Biochemist: The target is a DUF4352 domain-containing protein from Streptomyces.

Target sequence: MSPPPSPQTPTTYTPPRLAVGQTLRISTSPAEMANPVPGGIADVTLVDLDVTKSLSTEFYGVIKADPGEQIVVWTMKVKNTGPDQFDLYPLTDAKRWTSSGQVTQPQDVSVDESFINQPEPRPGETVTGRDAASVPDQDGTLEFADRLGVPMFEIAVTR

Starting minibinder: RTNKERRKGRSREQNIIILKMRFDLLFKRIERFTMFFERAIIDPNAGRWPPTPTPPTPVTPEIKALFISALEADFGDELLELLEDLIELLEE

All structures and binding outcomes here are predictions, with no measurements behind them.

What does Arg1Tyr/Pro44Leu do to the binder?

Structural biologist: It is predicted to bind far worse than the starting design. Both positions lie in loops, where Arg1 hydrogen-bonds to the backbone of target Pro67 and Pro44 rests against target Asn35. The variant cannot be placed reliably on the target, so its contacts are unknown, and either mutation could be responsible.

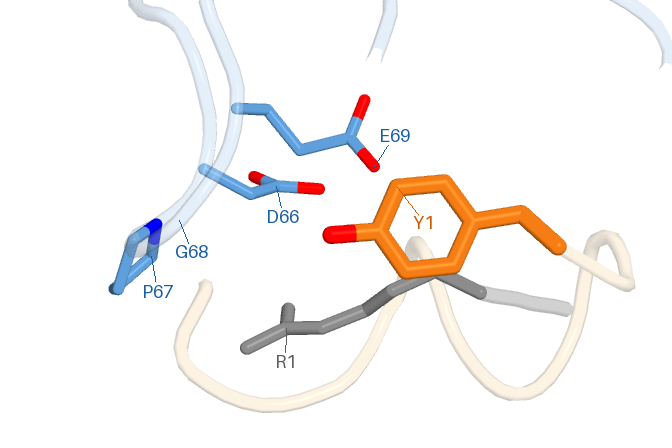
Arg1Tyr overlaid on the earlier pose near target Pro67, with the old side chain gray, the new one orange and target residues blue. The close-ups each come from a single predicted structure, whose polar contacts are dashed; the text counts only contacts that most of the models share.

Biochemist: How about Arg10Lys/Arg22Ser?

Structural biologist: This scores far below the starting design. Binder Arg10, in a loop, forms a salt bridge with target Asp66, while Arg22 in helix 2 only grazes target Gln107. Lysine keeps the charge but has less reach, which might matter, though there is no dependable model of this complex to check.

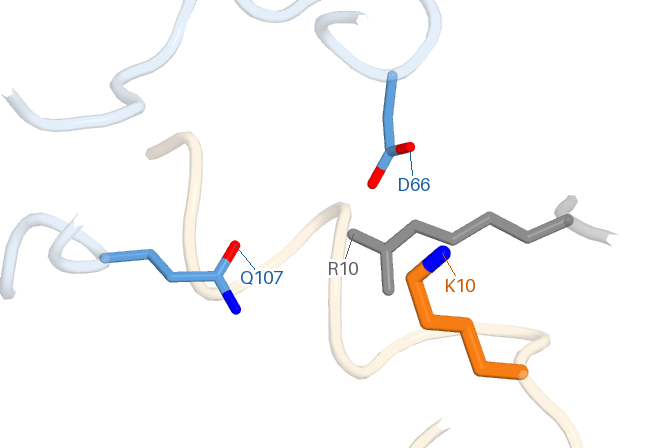
Arg10Lys superimposed on the earlier pose, beside target Asp66 and Gln107.

Biochemist: And Arg6Phe/Pro44Ser?

Structural biologist: The modelled interaction gets much weaker, and the binder's placement is again uncertain. Arg6, in helix 1, originally forms salt bridges with target Asp66 and Glu69 and hydrogen-bonds to Gln107. Phenylalanine can do neither, a plausible cost, although replacing binder Pro44 may also contribute.

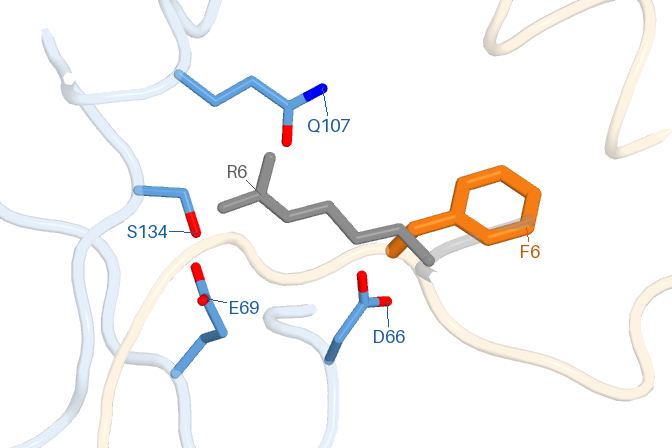
Arg6Phe laid onto the earlier pose, with target Asp66, Glu69 and Gln107.

Biochemist: What happens with Glu38Arg/Pro53Asn?

Structural biologist: It is predicted to bind far better and becomes the best design so far. Neither position 38 in helix 2 nor 53 in a loop holds a steady target contact, before or after, so direct contacts don't explain the gain. Elsewhere, binder Gln14 gains hydrogen bonds to the backbone of target Val62 and Lys64, while Gly47 loses its backbone bond to target Gln85. Extra positive charge may suit this acidic target, but the mutations' effects cannot be separated.

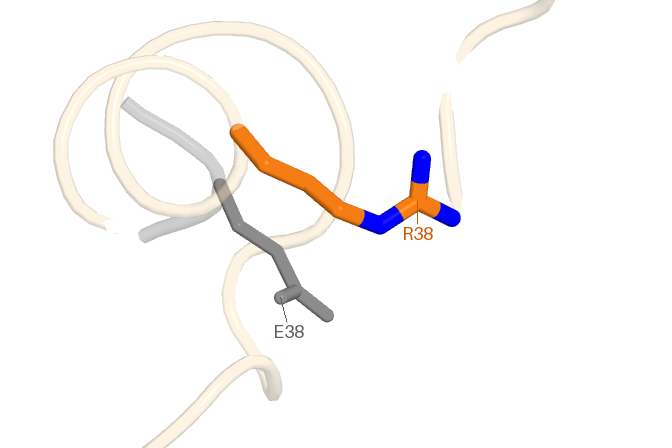
Glu38Arg, with no target residue close enough to draw.

Biochemist: Building on that, what does Met35Glu/Ile41Tyr give?

Structural biologist: The modelled interaction gets stronger, making this the best design so far. Both are in helix 2, where position 35 has no lasting target contact either way. Ile41 lies against target Met33, and Tyr41 reaches Ala34 as well. Binder Gly47 also regains its bond to target Gln85. The broader ring may cover the Met33 loop better, though Glu35 could help indirectly.

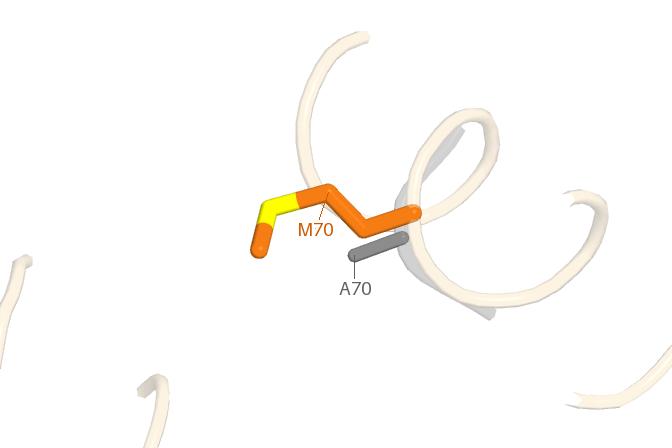
Ala70Met overlaid on the earlier pose, with no target residue nearby.

Biochemist: Taking the order strictly, Thr52Pro/Ala70Met comes before Met35Glu/Ile41Tyr. How does it compare with Glu38Arg/Pro53Asn, the design both start from?

Structural biologist: It scores far below that design and is dropped. Neither Thr52 in a loop nor Ala70 in helix 3 steadily touches the target, and the variant has no reliable placement. The binder's own fold may be disturbed, but the contacts offer no explanation. The mutations carried forward are therefore Met35Glu/Glu38Arg/Ile41Tyr/Pro53Asn.

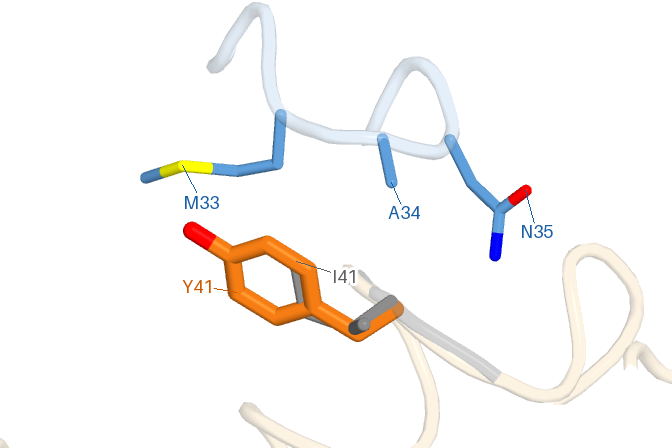
Ile41Tyr beside target Met33, Ala34 and Asn35.

Biochemist: On that background, what about Arg10His/Arg48Asn?

Structural biologist: Predicted binding is far worse. His10 only brushes target Asp66, where arginine makes a salt bridge, and binder Gln14 loses hold of target Lys64. Loop position 48 has marginal contacts before and after. I suspect the shorter, mostly neutral histidine, although this pair doesn't isolate it.

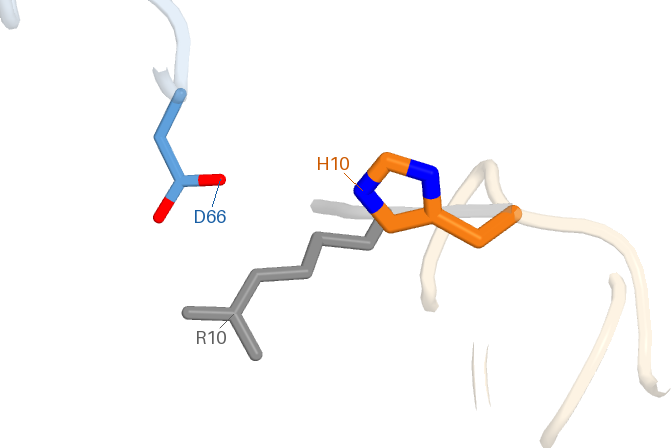
Arg10His next to target Asp66.

Biochemist: And with Arg6Glu/Arg10His?

Structural biologist: That also scores far below the best design so far. His10 now hydrogen-bonds to target Asp66 and touches Lys64, but Glu6 makes no stable contact, so the salt bridges to target Asp66 and Glu69 are gone. This acidic patch probably repels glutamate.

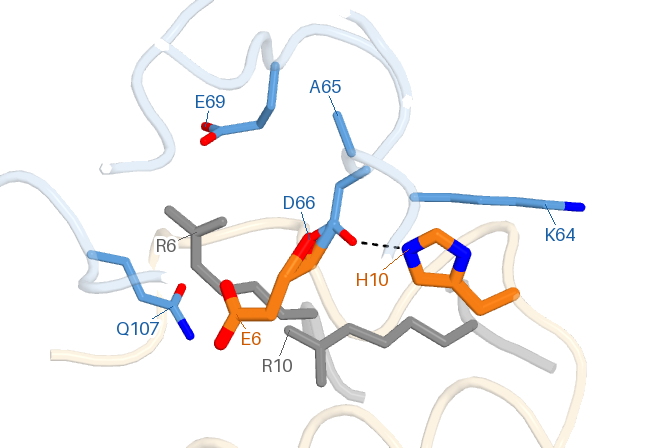
Arg6Glu/Arg10His with target Lys64, Asp66 and Glu69.

Biochemist: How does Ala40His/Pro44Asn fare?

Structural biologist: The modelled interaction weakens sharply. Ala40, in helix 2, nestles against target Met33, its backbone hydrogen-bonded to those of Ala34 and Asn35. His40 meets target Pro36 instead, and Asn44 loses proline's contact with target Asn35. A small side chain at 40 may be what lets the backbones approach.

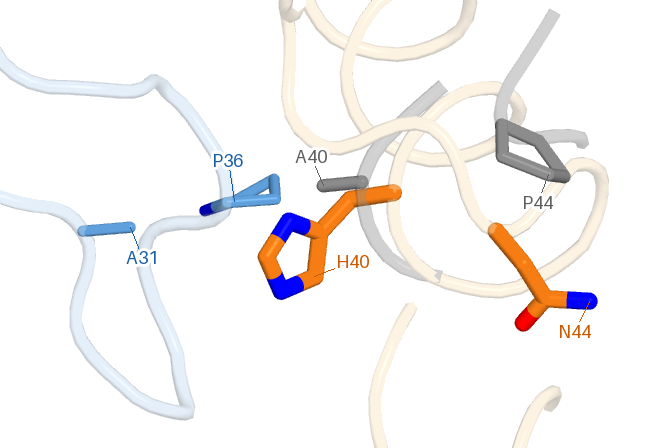
Ala40His/Pro44Asn near target Ala31 and Pro36, with the old binder laid onto the new pose.

Biochemist: What comes of Met21Arg/Leu25Ile?

Structural biologist: It is predicted to bind much worse. In helix 2, Met21 fits among target Tyr60, Ile63, Val109 and Ser110, whereas Arg21 keeps only Tyr60 and Ile63. Ile25 retains leucine's contact with target Ser110 but loses Asp108. A charge probably suits the largely nonpolar site around 21 poorly, and isoleucine's branching near the backbone may add a cost.

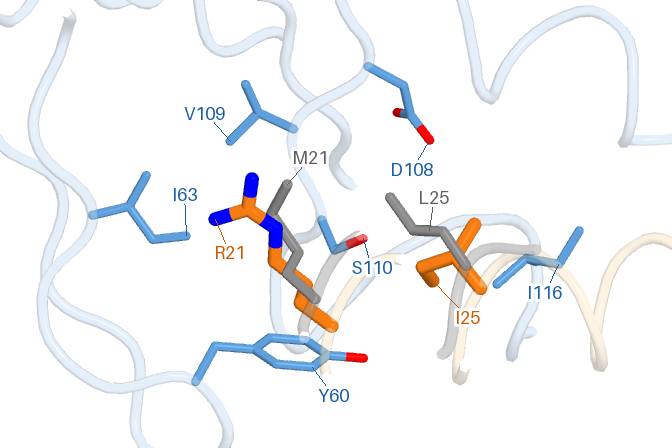
Met21Arg/Leu25Ile among target Tyr60, Ile63, Asp108, Val109 and Ser110.

Biochemist: What about Phe36Tyr/Trp49Tyr?

Structural biologist: It scores about level with the best design so far, which stays. Either ring at 36, in helix 2, lies against target Arg147. In the loop, Tyr49 keeps tryptophan's contacts with target Arg122 and Pro123, adds Asp84 and Gln85, and hydrogen-bonds to Arg122. However, binder Arg29 loses its hydrogen bonds to target Tyr89 and Thr92, so gains and losses may cancel.

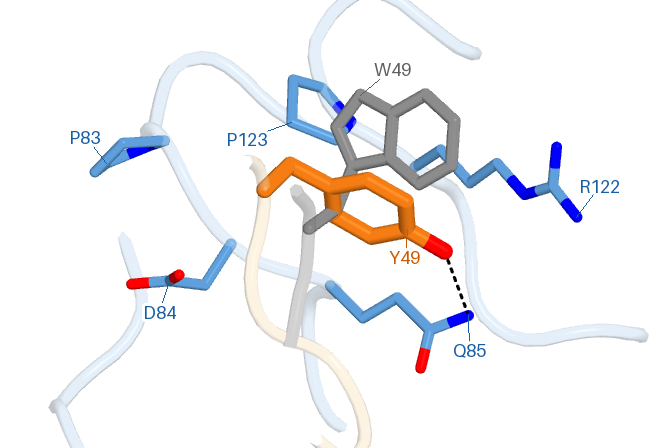
Trp49Tyr with target Asp84, Gln85, Arg122 and Pro123.

Biochemist: And Phe36Ile/Pro50Arg?

Structural biologist: This one is predicted to bind worse. Ile36 touches target Asn35 and Val37 instead of Arg147, while loop position 50 has no persistent contact in either form. Binder Arg29 also lets go of target Tyr89 and Thr92 as hydrogen-bond partners. A flat ring may suit Arg147's planar, charged group better, but an effect of Pro50Arg remains possible.

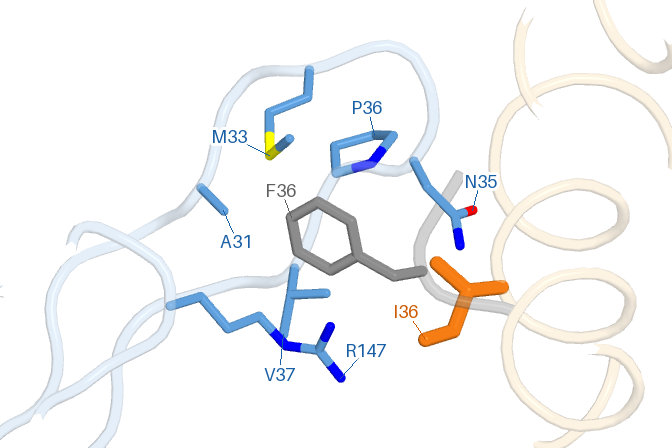
Phe36Ile near target Asn35, Val37 and Arg147.

Biochemist: Where does Met21Leu/Arg38Ser land?

Structural biologist: It scores below the best design so far. Leu21 touches the same target residues as methionine, and position 38 only skims target Asn35 in this comparison, so these contacts don't explain the drop. Losing methionine's flexibility or arginine's charge could matter.

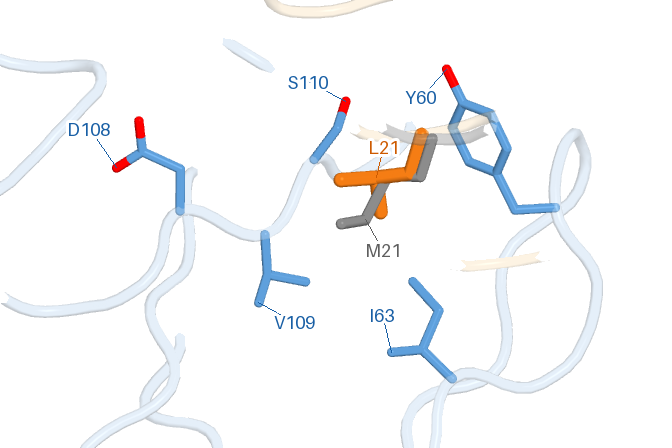
Met21Leu among target Tyr60, Ile63, Val109 and Ser110.

Biochemist: What is the effect of Asp24Trp/Leu25Gln?

Structural biologist: The modelled interaction gets weaker. In helix 2, Trp24 still touches target Tyr60 and adds Phe59, but trades aspartate's hydrogen bond to Tyr60 for one to Asn117. Gln25 keeps target Ser110 and swaps Asp108 for Ile116. Binder Arg29 again loses hydrogen bonds to target Tyr89 and Thr92. The new contacts apparently fail to compensate.

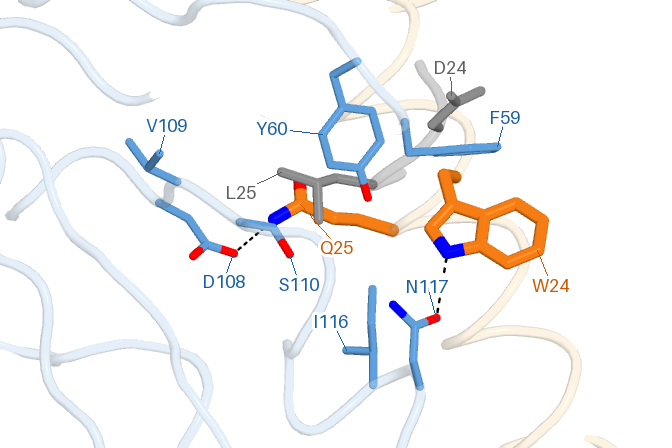
Asp24Trp/Leu25Gln with target Phe59, Tyr60, Ser110, Ile116 and Asn117.

Biochemist: How about Ala40Arg/Lys64Ile?

Structural biologist: It is predicted to bind far worse. Arg40 contacts target Ala31 and Pro36, giving up Met33 and the backbone bonds to Ala34 and Asn35, and the binder shifts on the target. Binder position 64, in helix 3, makes no steady contact either way. As with histidine, bulk at 40 is the likelier problem.

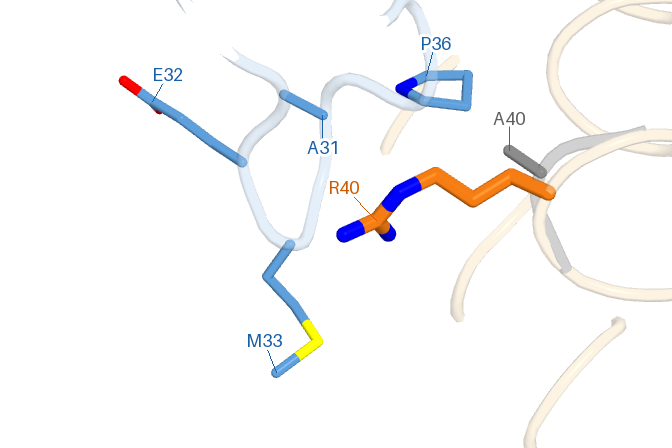
Ala40Arg near target Ala31, Met33 and Pro36, with the old binder overlaid on the new pose.

Biochemist: And Tyr41Trp/Pro44Thr?

Structural biologist: The modelled interaction becomes much weaker. Trp41 makes a backbone hydrogen bond to target Asn35 but loses tyrosine's packing against Met33 and Ala34, and Thr44 hardly reaches Asn35. The larger ring may fit poorly, or the binder's loop may need proline's rigidity.

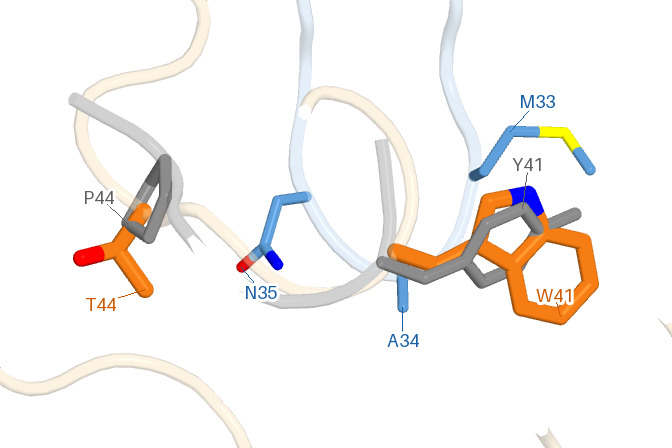
Tyr41Trp/Pro44Thr beside target Met33, Ala34 and Asn35.

Biochemist: Which design is best overall?

Structural biologist: The one carrying Met35Glu/Glu38Arg/Ile41Tyr/Pro53Asn. It is predicted to bind far better than the start, with a confidently modelled interface.

Its sequence: RTNKERRKGRSREQNIIILKMRFDLLFKRIERFTEFFRRAYIDPNAGRWPPTNTPPTPVTPEIKALFISALEADFGDELLELLEDLIELLEE

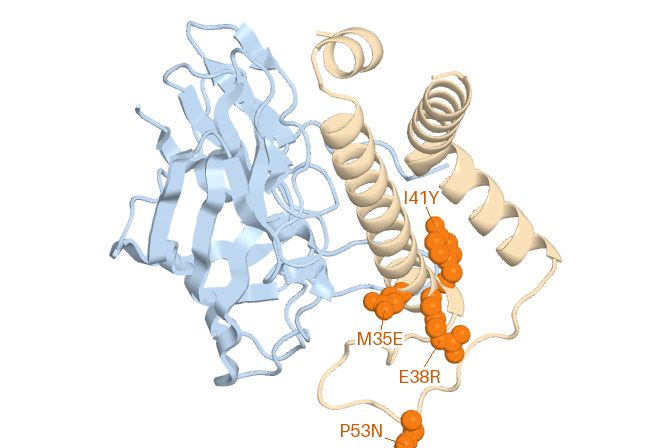
The final complex, with the target pale blue, the binder pale orange and side chains that differ from the start as orange spheres.

Biochemist: So what does this target want from a binder?

Structural biologist: The predictions favor arginines at binder positions 6 and 10, facing the acidic patch of target Asp66 and Glu69. Along helix 2, they favor nonpolar Met21 and Leu25, with Asp24 hydrogen-bonding to target Tyr60. Binder Gln14 bonds to the target's backbone, and Arg29 engages target Tyr89, Thr92, Asp93 and Asp108, though neither is tested by mutation.

Further along, they favor an aromatic ring at 36 against target Arg147, a small alanine at 40 and tyrosine at 41 against the target's Met33 loop, and proline at 44. Tryptophan or tyrosine appears acceptable at 49. Arg38 and Asn53 are worth keeping together despite making little direct contact.

The predictions argue against removing positive charge at 6 or 10, putting charge at 21, enlarging 40 or replacing Pro44. Because the mutations all come in pairs, each single-position preference remains an inference.